Designing a minibinder against a bacterial acetyltransferase

The target is a bacterial acetyltransferase. The site is a patch of helices and loops where aromatic and aliphatic side chains lie among polar and positively charged ones. The binder is a 69-residue miniprotein that meets it mainly through two helices.

Target sequence: MGNNNLGIEFYNLRHTSLPTLPGNVRLLLKFYSLPFVNKLGWLKKTICKKLNIPLSTQMGQGFYCTSGKLNLGENVSFADTFILDYATVTIGKNVSFSYRNMIITSTHNLDDFSEVIAKPVVIGDYVWITTNVTILPGVTIGSNTVIGAGSVVTKDIPSGVFAVGNPCKVVKEIEFRKNG

Starting binder sequence: SEAEEMFEEIARLFRDGAKLLKKHGGDLNKLYELAREWNQDNEDYYPDLTIYDDPDEEDVEVEVSFRRR

Predicted structure:
Amino acid sequence: MGNNNLGIEFYNLRHTSLPTLPGNVRLLLKFYSLPFVNKLGWLKKTICKKLNIPLSTQMGQGFYCTSGKLNLGENVSFADTFILDYATVTIGKNVSFSYRNMIITSTHNLDDFSEVIAKPVVIGDYVWITTNVTILPGVTIGSNTVIGAGSVVTKDIPSGVFAVGNPCKVVKEIEFRKNG
Amino acid sequence: SEAEEMFEEIARLFRDGAKLLKKHGGDLNKLYELAREWNQDNEDYYPDLTIYDDPDEEDVEVEVSFRRR
Repeated sequence: MGNNNLGIEFYNLRHTSLPTLPGNVRLLLKFYSLPFVNKLGWLKKTICKKLNIPLSTQMGQGFYCTSGKLNLGENVSFADTFILDYATVTIGKNVSFSYRNMIITSTHNLDDFSEVIAKPVVIGDYVWITTNVTILPGVTIGSNTVIGAGSVVTKDIPSGVFAVGNPCKVVKEIEFRKNG
Repeated sequence: SEAEEMFEEIARLFRDGAKLLKKHGGDLNKLYELAREWNQDNEDYYPDLTIYDDPDEEDVEVEVSFRRR
């Protein structure tokens, strides 16, 4: 039984292309990666409008998304994160990415490479994705969590933890201070 | 129209981008590459963009011309 309403996308490359941003939007993003040019005030506003993402979003040189399937909370900081969002990437509020991170929503059927399955990625609130992290299709990362450098996140990560490694595994719980 | 707004947006992007890059001593080679890719991808629908970098001038000139087949 197909489950298309759960955000999973199926593409058969014999009959269709993967969805990509319009050419003008791709050009805006490529310009945003040029030194000095990312200081054009109108450029960031235009990109956020075309991608339908909050103006509070911070994008650094090298940031890119393939398809524009982003649902973001306030104050997401991507730095140079590269996103293959052939399925929806949902990120909560106050999430920070350091450098050289990648979010991948798609994989090929190993028995027929023309078949692509894309599964949504979900990241909660108050998450820190550090450096050189790869997040694989269909992963959910819970709120209040830190993903350590060099990790490959292959399975869901619960809320409130520090996790690291390839494959990424929980190392310890992170203590919250909920009351003053 | 949407097409006219898109042309104006793209022309503005190249003009503003080139001006800032030259002002700060930035490398224009990536800009030339982007213009070439745009012209190649859009030759039937959008005007061509040509970038003139005269070393004796402070600004970079971006010319918009329409190619016909």

All structures here are predicted, and effects on binding come from scoring their interfaces, not from measurement. Each design mutates the incumbent, the best binder so far, which at first is the starting sequence. Mutations always refer to the binder, and target residues are marked as such.

Problem 1. Binder L20, in the first helix, rests against target L40, while binder E37, in the second, forms a salt bridge with target K30. What does L20P/E37N do?

Solution. It is predicted to weaken binding greatly, and no reliable complex emerges. Proline probably disrupts the helix, and neutral asparagine cannot keep the salt bridge, but the two effects cannot be separated.

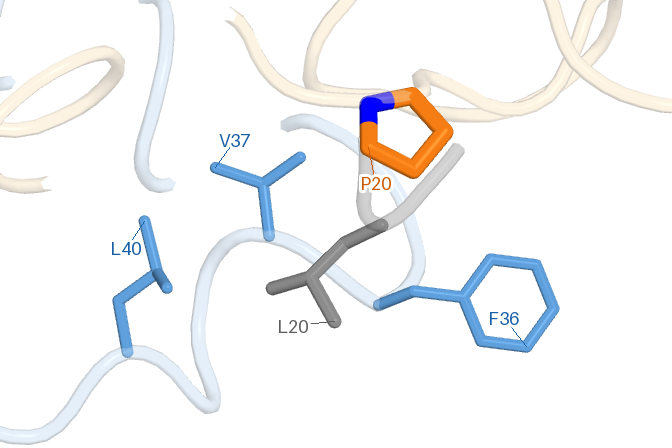
L20P is laid onto the earlier pose near target F36, V37 and L40, with the old side chain gray, the new one orange and target residues blue. Each close-up shows one of several predicted models, with close polar atoms joined by dashes; the text goes by what most predictions agree on, which may be fewer bonds.

Problem 2. Binder F14 lies against target L27 and F31, and binder L20 against target L40. How does F14Y/L20R fare?

Solution. The design is far inferior by the score, and its placement is uncertain. Bringing a hydroxyl and a charge to nonpolar surfaces may be costly, though neither can be blamed alone.

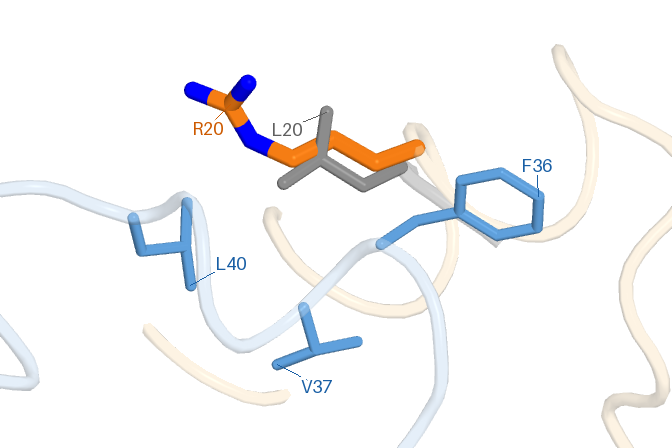
L20R is laid onto the earlier pose beside target F36, V37 and L40.

Problem 3. Binder D16 touches target L40 and hydrogen bonds to target W42. In the second helix, binder L34 contacts target L27, K30 and F31. What follows from D16P/L34I?

Solution. Predicted binding weakens sharply, with no dependable pose. Proline removes the hydrogen-bonding side chain and may distort the first helix, while isoleucine branches closer to the backbone than leucine and may fit differently.

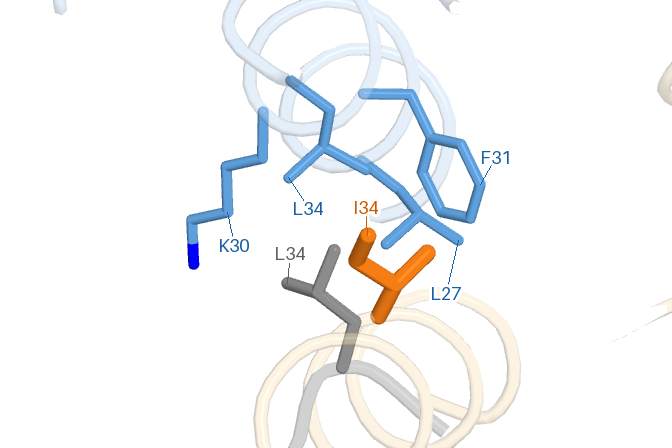
L34I is overlaid on the earlier pose with target L27, K30, F31 and L34.

Problem 4. Binder N42 sits in a loop and has no consistent target contact. Does N42E matter?

Solution. Yes, it is far inferior by the score, and the complex is no longer modelled with confidence. The contacts do not explain this; an effect on the loop's shape is one possibility.

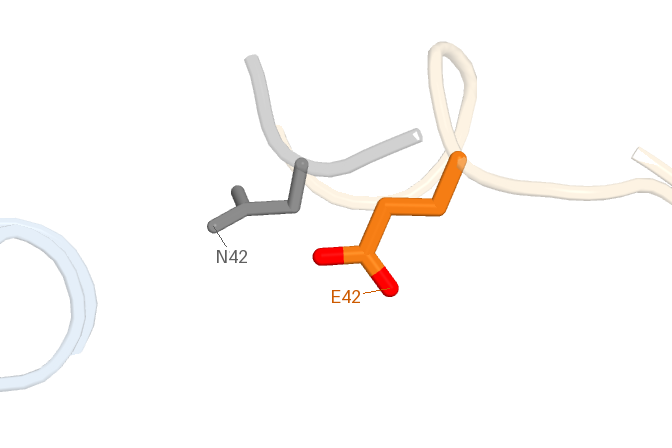
N42E is laid onto the earlier pose, with no target residue near enough to draw.

Problem 5. Binder F14 covers target L27 and F31, and binder D16 meets target L40 and W42. What is the effect of F14E/D16I?

Solution. The pair is predicted to weaken binding severely, leaving no trustworthy pose. Glutamate would put a charge against hydrophobic residues, and isoleucine cannot accept a hydrogen bond from target W42. Either could be responsible.

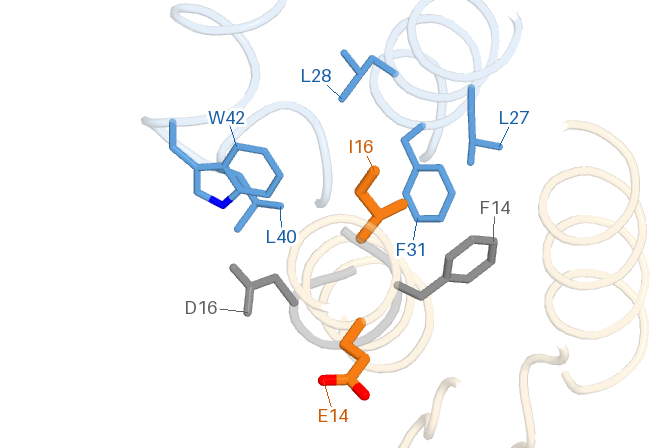
F14E/D16I is overlaid on the earlier pose with target L27, L28, F31, L40 and W42.

Problem 6. Binder L20 touches target L40, while binder G26, in the loop between the helices, makes no regular contact. How does L20V/G26V compare?

Solution. It is superior by the score and becomes the incumbent. Binder V20 still touches target L40, and both new valines reach target F36. Covering more of that aromatic ring probably helps, although the credit belongs to the pair.

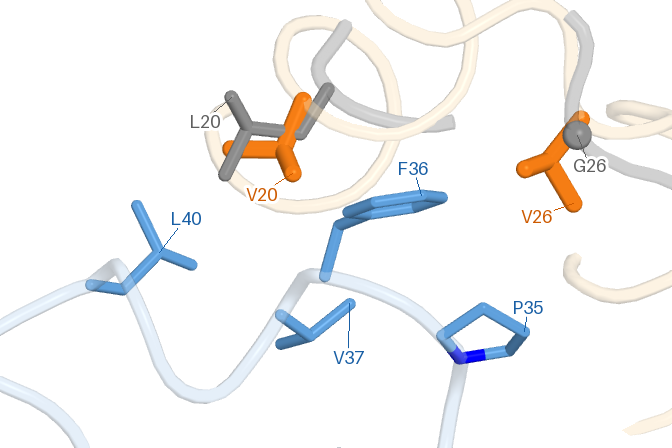
L20V/G26V is shown with target P35, F36, V37 and L40.

Problem 7. Binder G17, in the first helix, only grazes target F31 and L40. What does G17S do?

Solution. It is predicted to strengthen binding and is carried forward. Binder S17 nestles against target F31 and V37, although binder F14 loses target L27 and binder V20 loses target L40. A small side chain plausibly fills a gap, and replacing flexible glycine may also steady the helix.

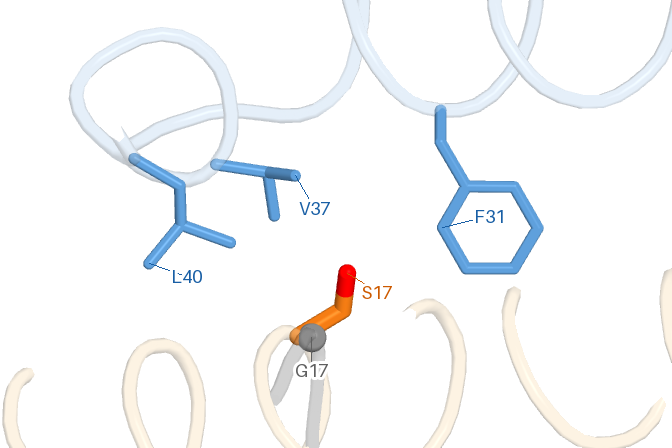
G17S is shown with target F31, V37 and L40.

Problem 8. Binder F14 now contacts just target F31. What happens with F14Y alone?

Solution. By the score it is far inferior, and the binder cannot be placed reliably. The added hydroxyl may be hard to accommodate in this particular design, but there are no contacts to confirm that.

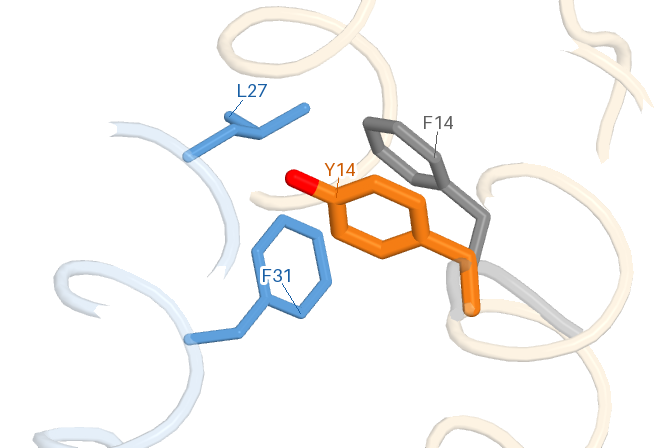
F14Y is laid onto the earlier pose beside target L27 and F31.

Problem 9. Binder D16 leans on target L40 and W42, hydrogen bonding to the latter, and binder S17 touches target F31 and V37. How does D16L/S17M fare?

Solution. It is predicted to weaken binding greatly and gives no credible pose. Leucine gives up the hydrogen bond, and methionine may be too large for the space serine occupies. Extra hydrophobic bulk does not automatically suit a hydrophobic site.

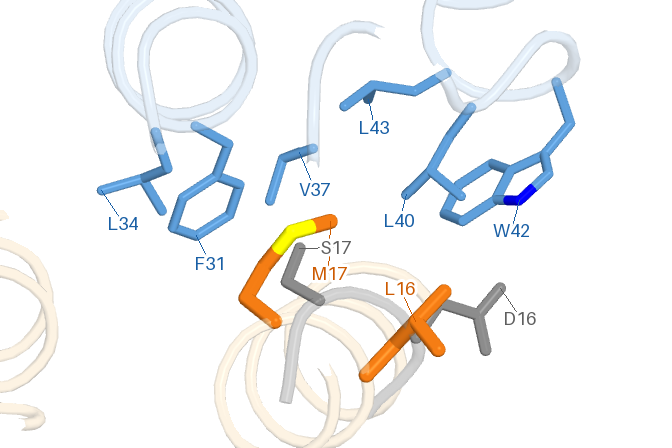
D16L/S17M is shown with target F31, L34, V37, L40, W42 and L43.

Problem 10. Binder E9, in the first helix, forms a salt bridge with target K50. What does E9D change?

Solution. The design is inferior by the score. Binder D9 has no lasting target contact, and binder W38 loses target N24. Aspartate keeps the charge but is one carbon shorter, so it probably cannot reach the lysine.

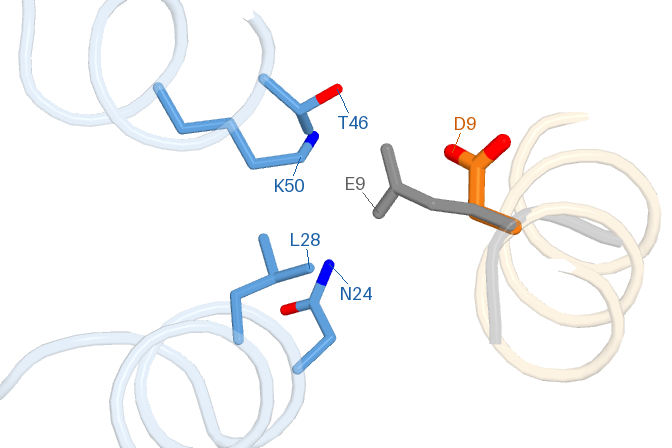
E9D is shown with target N24, L28, T46 and K50.

Problem 11. Binder D16 meets target L40 and W42, while binder L31, in the second helix, rests on target F31. What follows from D16N/L31K?

Solution. Predicted binding is much weaker, and the pose is unresolved. Lysine would bring a charge to a nonpolar contact, and asparagine may be a poorer hydrogen-bond acceptor than aspartate. Neither mutation is isolated here.

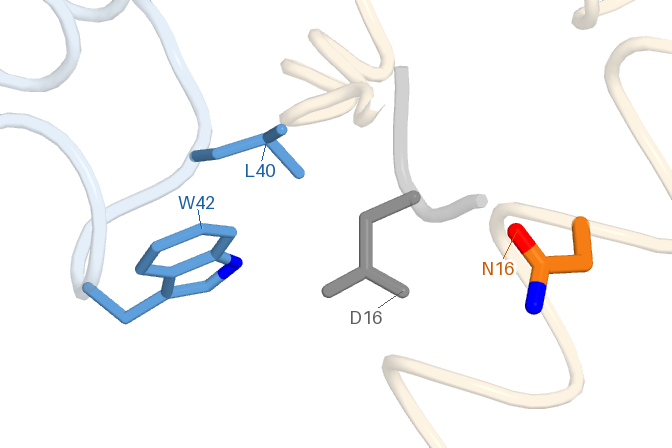
D16N is overlaid on the earlier pose with target L40 and W42.

Problem 12. Binder F14 contacts target F31, and binder P47, in the first strand, has no consistent contact. How does F14Y/P47Q compare?

Solution. Superior by the score, it becomes the incumbent. Binder Y14 keeps target F31, while binder Q47 merely brushes target L27. Elsewhere, binder E43 gains a salt bridge with target R26, binder V20 trades target V37 for L40, and target P35 meets binder V26 instead of L21. F14Y alone scored far lower on the same background, so P47Q makes the difference when tyrosine is present. It may act indirectly, by freeing the backbone and letting the interface resettle.

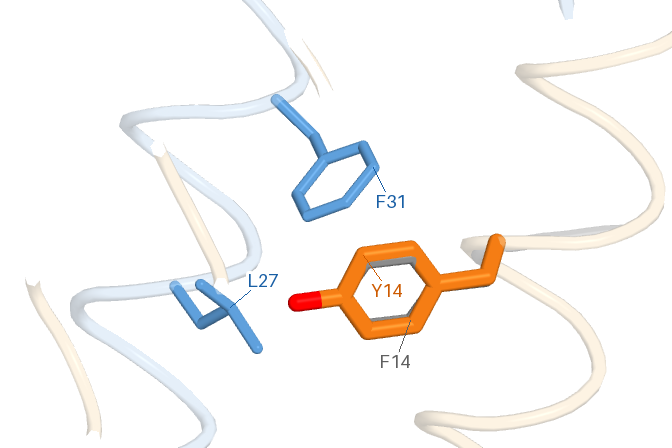
F14Y is shown with target L27 and F31.

Problem 13. Binder R12, in the first helix, lies against target W42, and binder E37 pairs with target K30. What does R12S/E37I do?

Solution. It is predicted to weaken binding sharply. Binder S12 no longer holds the tryptophan, and binder I37 touches target K30 without a salt bridge. Binder L13 also loses target L27, and binder E43 loses target R26. The combined loss of packing and charge pairing is the likely cause.

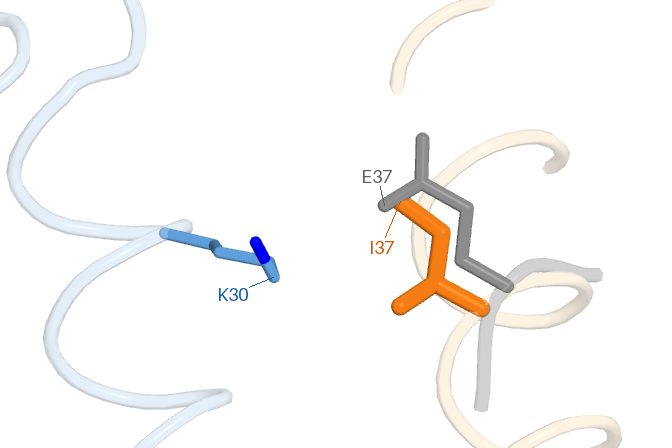
E37I is shown with target K30.

Problem 14. Binder M6, early in the first helix, touches target N24, and binder V20 contacts target F36 and L40. How does M6Y/V20A fare?

Solution. The result is inferior by the score. Binder Y6 keeps target N24 and adds a hydrogen bond to its backbone, but binder A20 scarcely reaches target F36. Binder V26, E37 and W38 lose target P35, K30 and G23, respectively. These losses seem to outweigh the new bond.

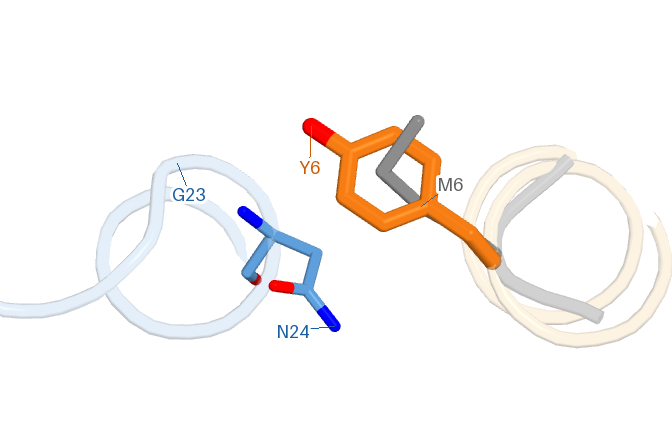
M6Y is shown with target G23 and N24.

Problem 15. Binder K30, in the second helix, rests against target L34. What is the effect of K30I?

Solution. The score is essentially unchanged, so the incumbent stays. Binder I30 keeps the contact, while binder V26 loses target P35. Lysine's hydrocarbon stem probably already offers what this leucine needs.

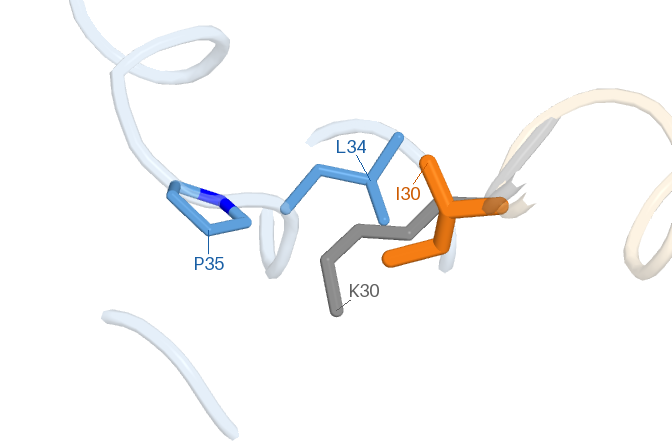
K30I is shown with target L34 and P35.

Problem 16. Binder Y14 contacts target F31, and binder D16 touches target L40 and hydrogen bonds to target W42. What follows from Y14F/D16A?

Solution. The design is far inferior by the score. Binder F14 meets target L27 and F31, and binder A16 touches target W42 without a hydrogen bond. Binder I10 gains target N24, and binder L34 trades target L34 for L27, while binder R12 loses target W42 and binder V26 loses target P35. A looser hold on the tryptophan is a plausible cause, though Y14F may contribute.

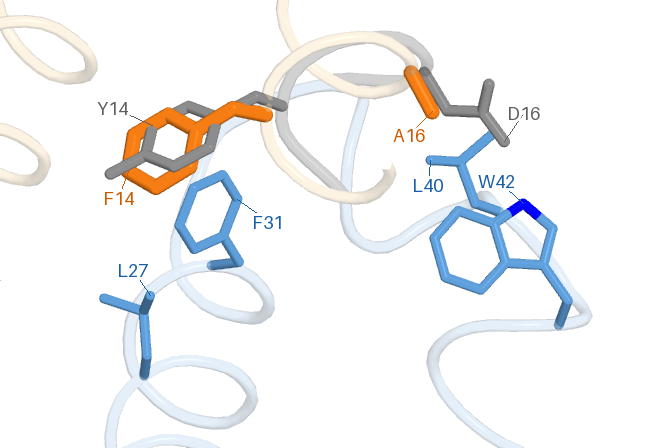
Y14F/D16A is shown with target L27, F31, L40 and W42.

Problem 17. Binder S17 touches target F31 and V37, and binder E43, in a loop, forms a salt bridge with target R26. How does S17A/E43G compare?

Solution. It is predicted to weaken binding. Binder A17 preserves both contacts, whereas binder G43 has no stable partner. That points toward the lost salt bridge or a floppier loop, without excluding a role for the serine hydroxyl.

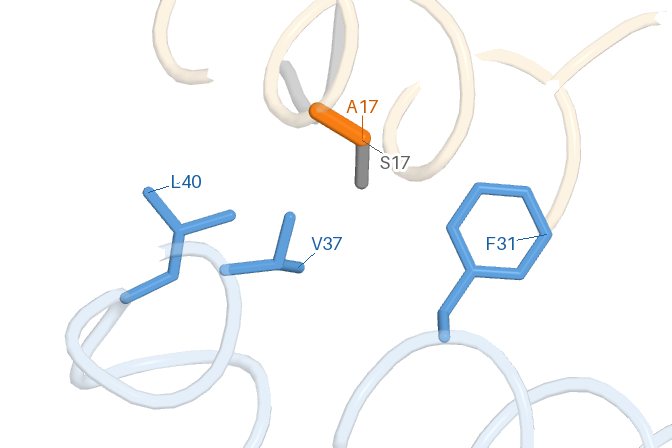
S17A is shown with target F31, V37 and L40.

The best design is that of Problem 12, which carries F14Y/G17S/L20V/G26V/P47Q. It is far superior to the start by the score, and its interface is predicted with confidence.

Final binder sequence: SEAEEMFEEIARLYRDSAKVLKKHGVDLNKLYELAREWNQDNEDYYQDLTIYDDPDEEDVEVEVSFRRR

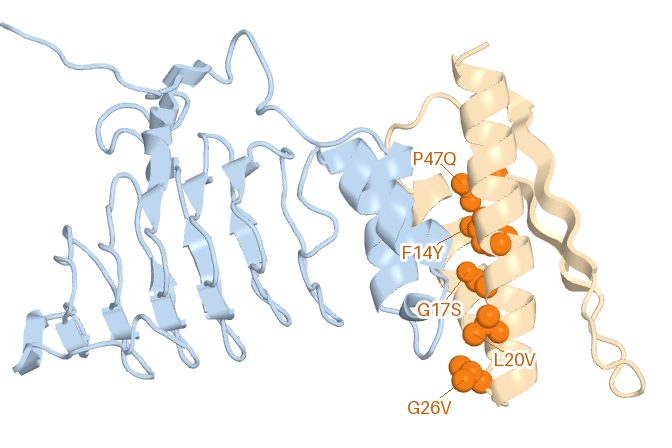
The final complex has the target in pale blue and the binder in pale orange, with side chains that differ from the start as orange spheres.

The predictions favor a hydrophobic center, with binder I10, L13, L31, L34, W38 and an aromatic residue at position 14 covering the patch around target L27 and F31. Tyrosine at 14 is favored only alongside binder Q47 among these designs. A small residue at binder position 17 fits against target F31 and V37, and valines at binder positions 20 and 26 together cover target F36.

Around this center, the predictions favor binder R12 and D16 at target W42, and acidic side chains that reach the target's positive charges: binder E9 to target K50, binder E37 to target K30, and binder D41 and E43 to target R26. Every design replacing binder D16 is far inferior by the score, though each also carries a second mutation. Binder position 30 accepts lysine or isoleucine. The predictions disfavor shortening binder E9 or placing glutamate at binder position 42. On the less direct evidence of paired mutations, they also disfavor proline in the first helix, charges facing the hydrophobic center, and bulk at binder position 17.